Nanobody swaps against the BRCT domain of replication factor C subunit 1

The target is the BRCT domain of Drosophila melanogaster replication factor C subunit 1.

Target sequence: GSPDCLSGLTFVVTGVLESMEREEAESVIKEYGGKVMTVVGKKLKYLVVGEEAGPKKLAVAEELNIPILSEDGLFDLIREKSGIAKQVKEE

Starting nanobody, numbered sequentially like the target: AVQLQASGGGFVQPGGSLRLSCAASGFYIEIFNSGWFRQAPGKEREFVSAILAFTGRTYYADSVKGRFTISRDNSKNTVYLQMNSLRAEDTATYYCAATSSKSLAEEYFDYWGQGTQVTVSS

Here is the predicted structure of the unmutated complex.
Amino acid sequence: GSPDCLSGLTFVVTGVLESMEREEAESVIKEYGGKVMTVVGKKLKYLVVGEEAGPKKLAVAEELNIPILSEDGLFDLIREKSGIAKQVKEE
Amino acid sequence: AVQLQASGGGFVQPGGSLRLSCAASGFYIEIFNSGWFRQAPGKEREFVSAILAFTGRTYYADSVKGRFTISRDNSKNTVYLQMNSLRAEDTATYYCAATSSKSLAEEYFDYWGQGTQVTVSS
Repeated sequence: GSPDCLSGLTFVVTGVLESMEREEAESVIKEYGGKVMTVVGKKLKYLVVGEEAGPKKLAVAEELNIPILSEDGLFDLIREKSGIAKQVKEE
Repeated sequence: AVQLQASGGGFVQPGGSLRLSCAASGFYIEIFNSGWFRQAPGKEREFVSAILAFTGRTYYADSVKGRFTISRDNSKNTVYLQMNSLRAEDTATYYCAATSSKSLAEEYFDYWGQGTQVTVSS
């Protein structure tokens, strides 16, 4: 089964993603235990940003120092939280 | 330890079928892009098929389209290659591999299984 590696993390998805629709990305987040929100605020852990992301959401995230992830960044976060991405880079 | 174990190869007559398995351990296969490559003696290794992380979108080399099907069973942490209508030119060592890269080019695959031999002979 899928890991619950995003438990306790909250996400907003904005803009047009490269490989999937926003709703699909939200479903992936939920599948791995994350919570999807609609408003960027103090409780938000990550903002996932595609093309033409909403300017207000970007501005609030910048003001609140909320980390921004690309689509690939979201996938890499899932890999990192699952505890396996580090071995790919070691010599 | 991250490992991929390919199996299911064998000897088969032309027109026959085989199913290859690639069992992953030490990580969840579904969060990586997975691919099958093959290498015949004296030839360079070539791409056969891939299945993408998360979405499960699939890709095939032109030479195998309509005959081979890649799939993934997340509950068994295993990727499969169903090979139907096998031909002599499908004879090769088949390797499964995984990557976090969007590129499906061979050089971007970080994890490789041991090969499994497929021999198609009349």

All structures and binding effects described here are computed predictions, not measurements.

In trial 1, F54→V is predicted to render the binder far less potent at binding the target. The binder's F54, in CDR2, rests against a hydrophobic patch formed by target V28, Y32, F75 and I78. With valine there is no reliable bound pose, likely because the short side chain cannot fill the ring's space. The starting sequence remains the working design.

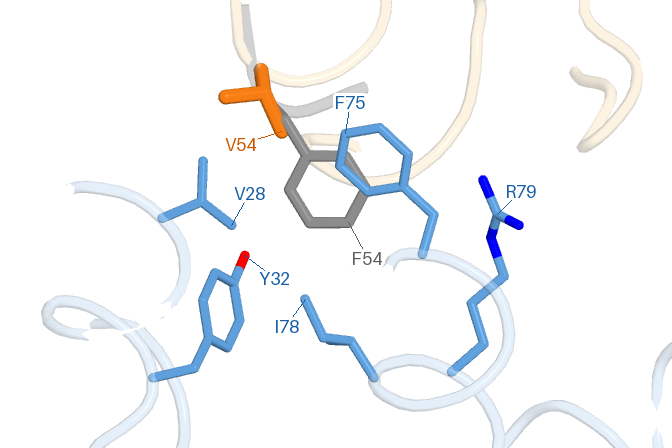
F54→V beside target V28, Y32, F75 and I78, with the old side chain gray, the new one orange and target residues blue. In every panel, a dashed line is a polar contact in that particular model; only those that persist from model to model count as bonds in the text.

Trial 2 is F32→W, and with it the binder is expected to track the working design closely. Either ring at this CDR1 position lies against target R79 and I84, so the larger one finds no new partner. Binder E30 no longer sits close to the like-charged target E31, with no evident benefit. F32 stays.

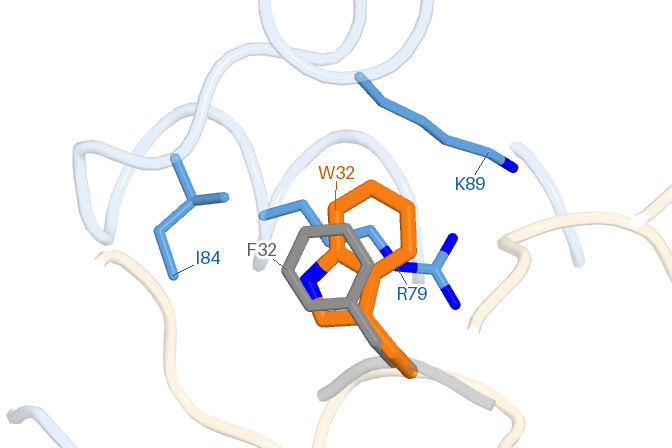
F32→W with target R79, I84 and K89.

Trial 3 is F54→Y, predicted to be looser than the working design. Tyrosine keeps the ring but yields no dependable pose. Its hydroxyl may be hard to accommodate among target V28, Y32, F75 and I78, since burying a polar group without a partner is costly. The swap is dropped.

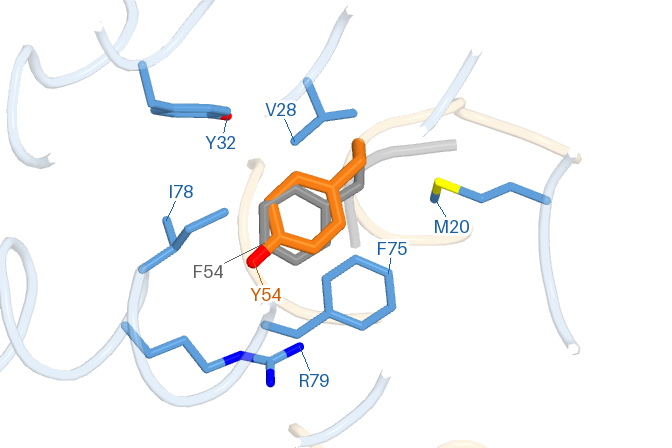
F54→Y with target M20, V28, Y32, F75 and I78.

In trial 4, Y111→K probably leaves the binder holding the target more tightly, by prediction. Neither residue at this CDR3 position touches the target consistently, though binder E30 gains packing against target S2 and Y32. The effect appears indirect, and the contacts do not reveal its cause. K111 enters the working design.

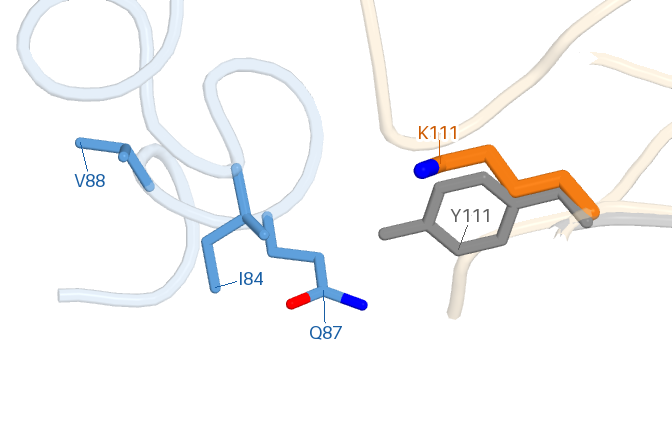
Y111→K with target I84, Q87 and V88.

Carrying F32→W alongside K111 in trial 5, the binder is predicted to attach about as firmly as the working design. Tryptophan leans on target R79 just as phenylalanine does, and its extra surface again seems to go unused. F32 is retained.

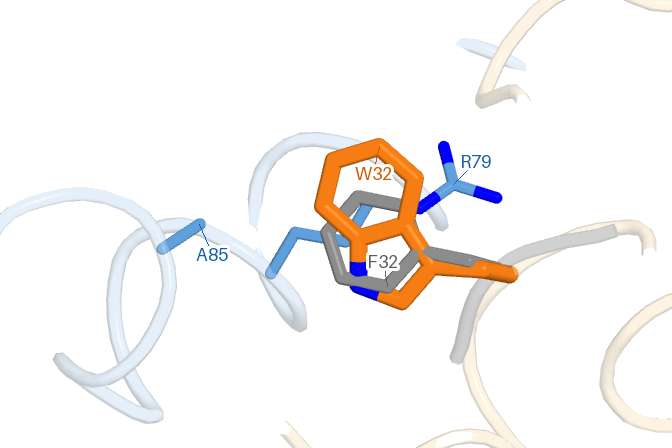
F32→W with target R79 and A85.

In trial 6, F54→I renders the modelled binding far weaker. Isoleucine is hydrophobic, yet no convincing pose replaces the one that sets F54 against target V28, Y32, F75 and I78. This suggests that the patch needs the size and flat shape of a ring as well as a nonpolar surface. F54 stays.

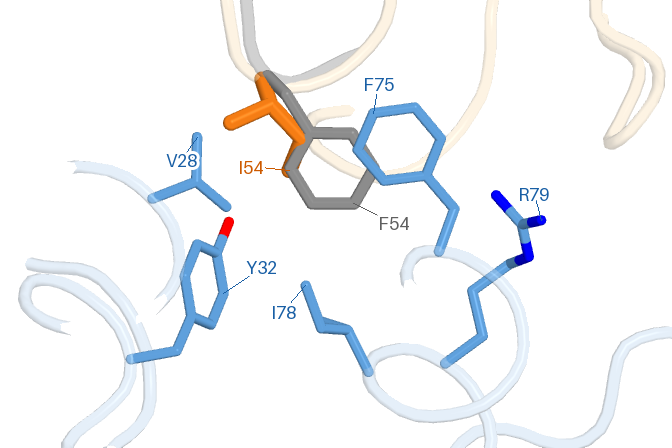
F54→I with target V28, Y32, F75 and I78.

Trial 7 repeats F54→V, now with K111, and with it the binder is expected to fall far short of the working design. Losing the ring again leaves the pose uncertain. Whatever K111 contributes, it does not appear to replace that hydrophobic packing, and the swap is discarded.

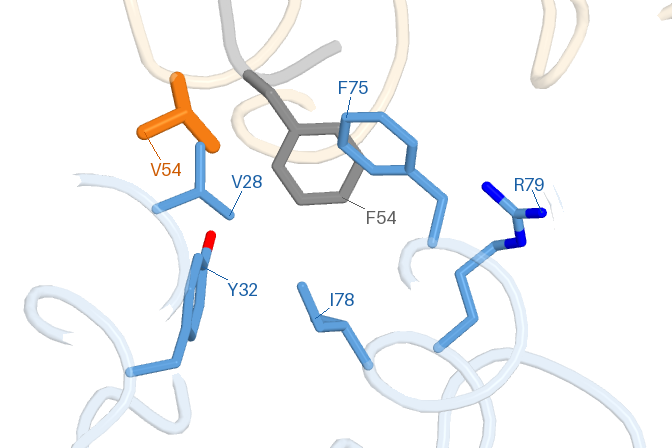
F54→V with target V28, Y32, F75, I78 and R79.

Trial 8 is S100→Y, computed to be much looser than the working design. The small CDR3 serine sits against target R79, and with tyrosine the binder cannot be placed reliably. Aromatic rings often stack well on arginine, but there may be no room for one here. S100 is kept.

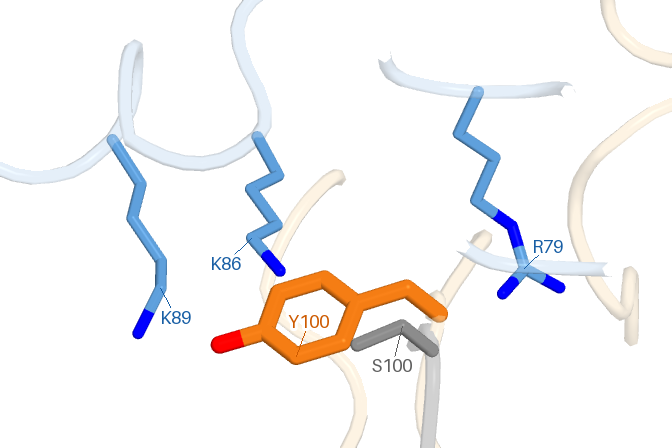
S100→Y with target R79, K86 and K89.

In trial 9, E30→S is predicted to leave the binder holding on less tightly. The CDR1 glutamate packs against and hydrogen-bonds to target S2 and Y32, while lying near the negative target E31. Serine removes that charge conflict but keeps only the bond to Y32. Its shorter reach seems to cost more than neutrality gains, so the swap is dropped.

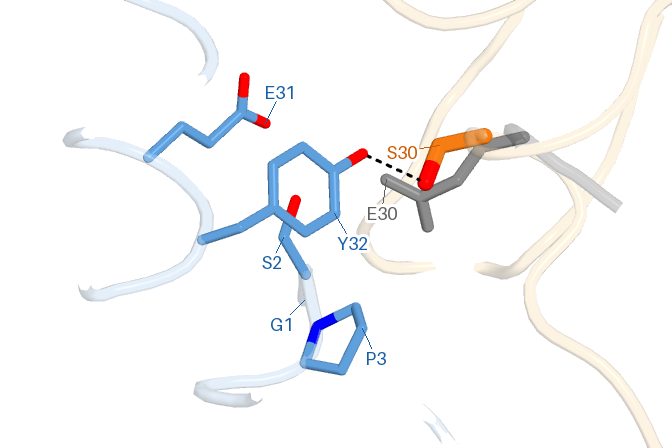
E30→S with target S2, E31 and Y32.

Carrying F54→Y with K111 in trial 10, the binder is expected to attach far less firmly. As in trial 3, no trustworthy pose emerges, and the setback is larger this time. The target's hydrophobic patch appears intolerant of even an added hydroxyl. F54 remains.

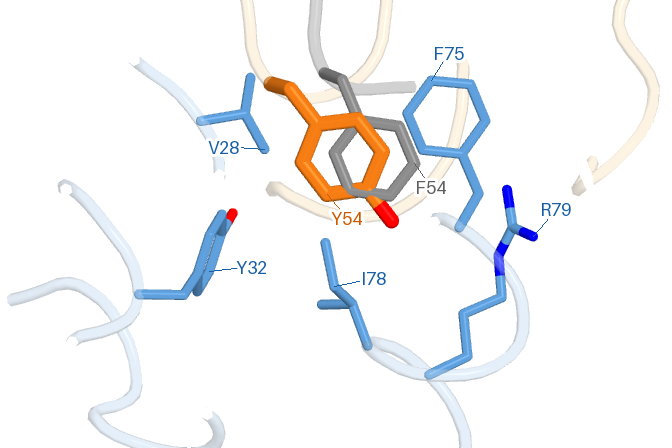
F54→Y with target V28, Y32, F75 and I78.

In trial 11, Y28→M renders the binder less potent in predicted binding. The CDR1 tyrosine lies against target P3, a common pairing of aromatic ring and proline, whereas methionine only grazes target S2, Y32 and S82. Binder E30 also loses its hydrogen bond to target S2 and its packing with S2 and Y32, so the ring may help position the loop. Y28 stays.

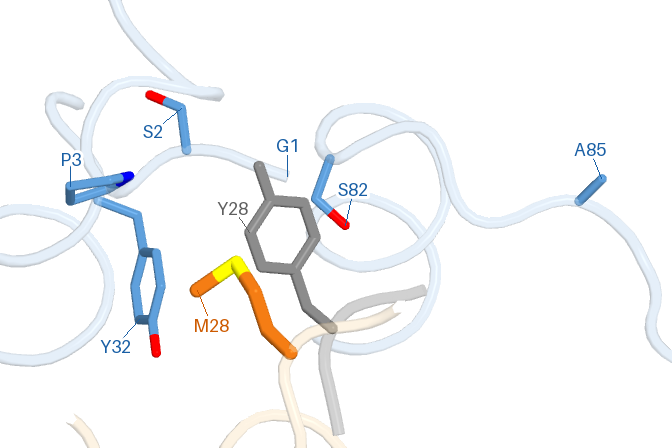
Y28→M with target S2, P3, Y32 and S82.

Trial 12 is E30→Q, and with it the binder is expected to outbind the working design. Glutamine keeps the hydrogen bonds to target S2 and Y32 without putting a negative charge beside target E31. Packing against S2 and Y32 lapses, as does that of binder K102 against target D72. Read with the serine result, this suggests that neutrality helps when the side chain can still reach S2. Q30 is carried forward.

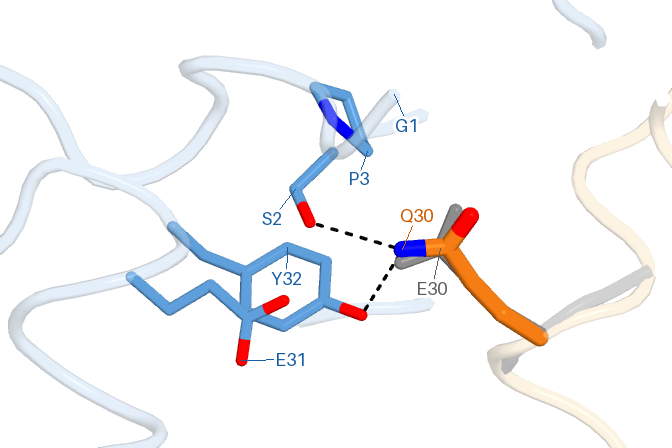
E30→Q with target S2, E31 and Y32.

Trial 13 is F32→P, predicted to be far looser than the working design. The ring that meets target R79 is gone, and no reliable pose is found. Proline also restricts the backbone and lacks an amide hydrogen, so it may distort CDR1 in a way tryptophan does not. F32 is kept.

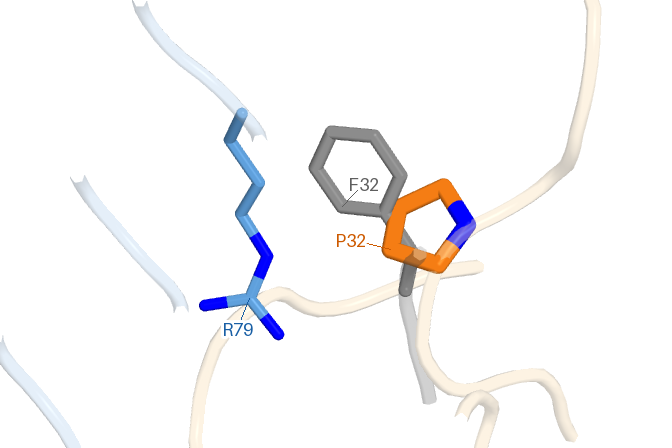
F32→P, laid onto the earlier design's pose, with target R79.

In trial 14, K102→G leaves the modelled binder holding the target less tightly. The CDR3 lysine forms salt bridges with target E18 and D72, while glycine makes no lasting contact. Binder Q30 also loses its hydrogen bond to target Y32. The missing charge pairing is the likely cause, perhaps with added loop flexibility. K102 stays.

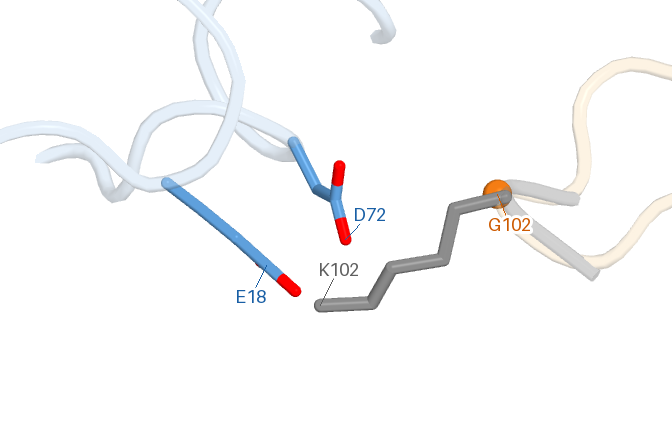
K102→G with target E18 and D72.

Carrying I31→V in trial 15, the binder is predicted to attach more firmly. Both CDR1 residues nestle against target Y32 and R79 and make a backbone hydrogen bond to R79. Binder Y28 newly meets target K86, so the smaller valine may let the loop settle differently, though its own contacts do not explain the gain. V31 joins the working design.

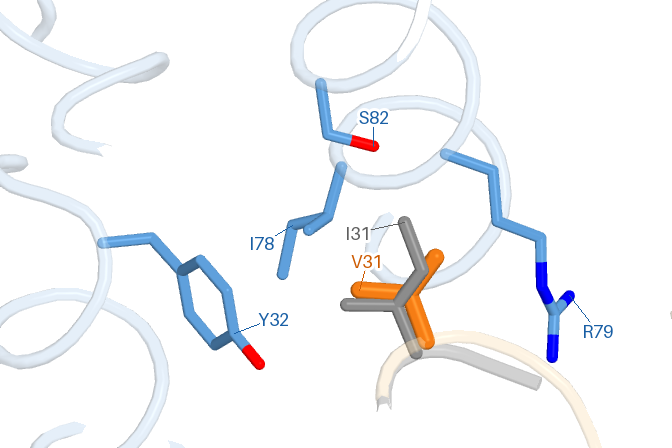
I31→V with target Y32, I78, R79 and S82.

In trial 16, F27→Y is predicted to render binding far weaker. The CDR1 phenylalanine only brushes target K86, while tyrosine settles against target I84. Meanwhile binder Y28 leaves target K86, binder Q30 loses its hydrogen bond to target Y32, and binder framework residue N74 loses its backbone hydrogen bond with target G1. The new contact may pull the binder out of alignment. F27 stays.

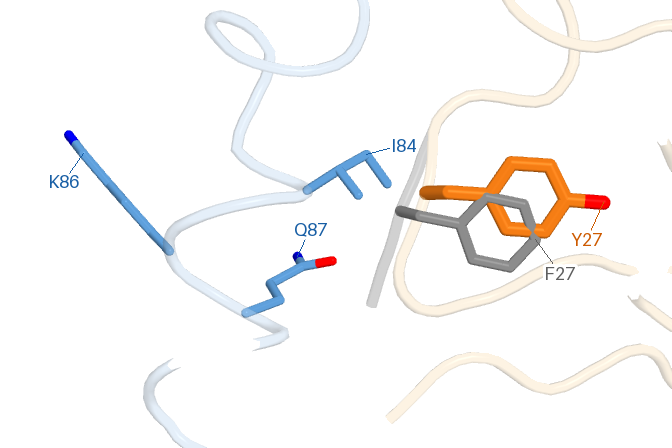
F27→Y with target I84, K86 and Q87.

The best design overall combines Y111→K, E30→Q and I31→V. It is predicted to bind far better than the starting nanobody, and its interface is modelled with confidence.

Final sequence: AVQLQASGGGFVQPGGSLRLSCAASGFYIQVFNSGWFRQAPGKEREFVSAILAFTGRTYYADSVKGRFTISRDNSKNTVYLQMNSLRAEDTATYYCAATSSKSLAEEYFDKWGQGTQVTVSS

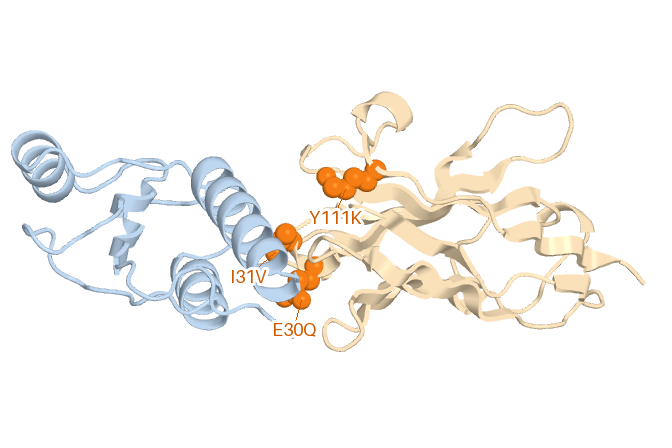
The final complex, with the target pale blue, the binder pale orange and the changed side chains Q30, V31 and K111 as orange spheres.

For this target, the predictions favor phenylalanine at binder position 54 against target V28, Y32, F75 and I78, and a positive side chain at 102 to pair with target E18 and D72. Around target R79, they favor a compact hydrophobic valine at binder position 31, an aromatic ring at 32 and a small residue such as serine at 100. Binder position 30 does best with a neutral hydrogen-bonding side chain long enough to reach target S2 and Y32, and position 28 with tyrosine against target P3, S82 and K86. Lysine is preferred over tyrosine at 111, for unclear reasons.

The same predictions argue against branched aliphatic residues or tyrosine at binder position 54, bulk at 100, proline at 32, glycine at 102, methionine at 28, and a short or acidic residue at 30. They also disfavor tyrosine at 27, where a new local contact comes with losses elsewhere in the interface.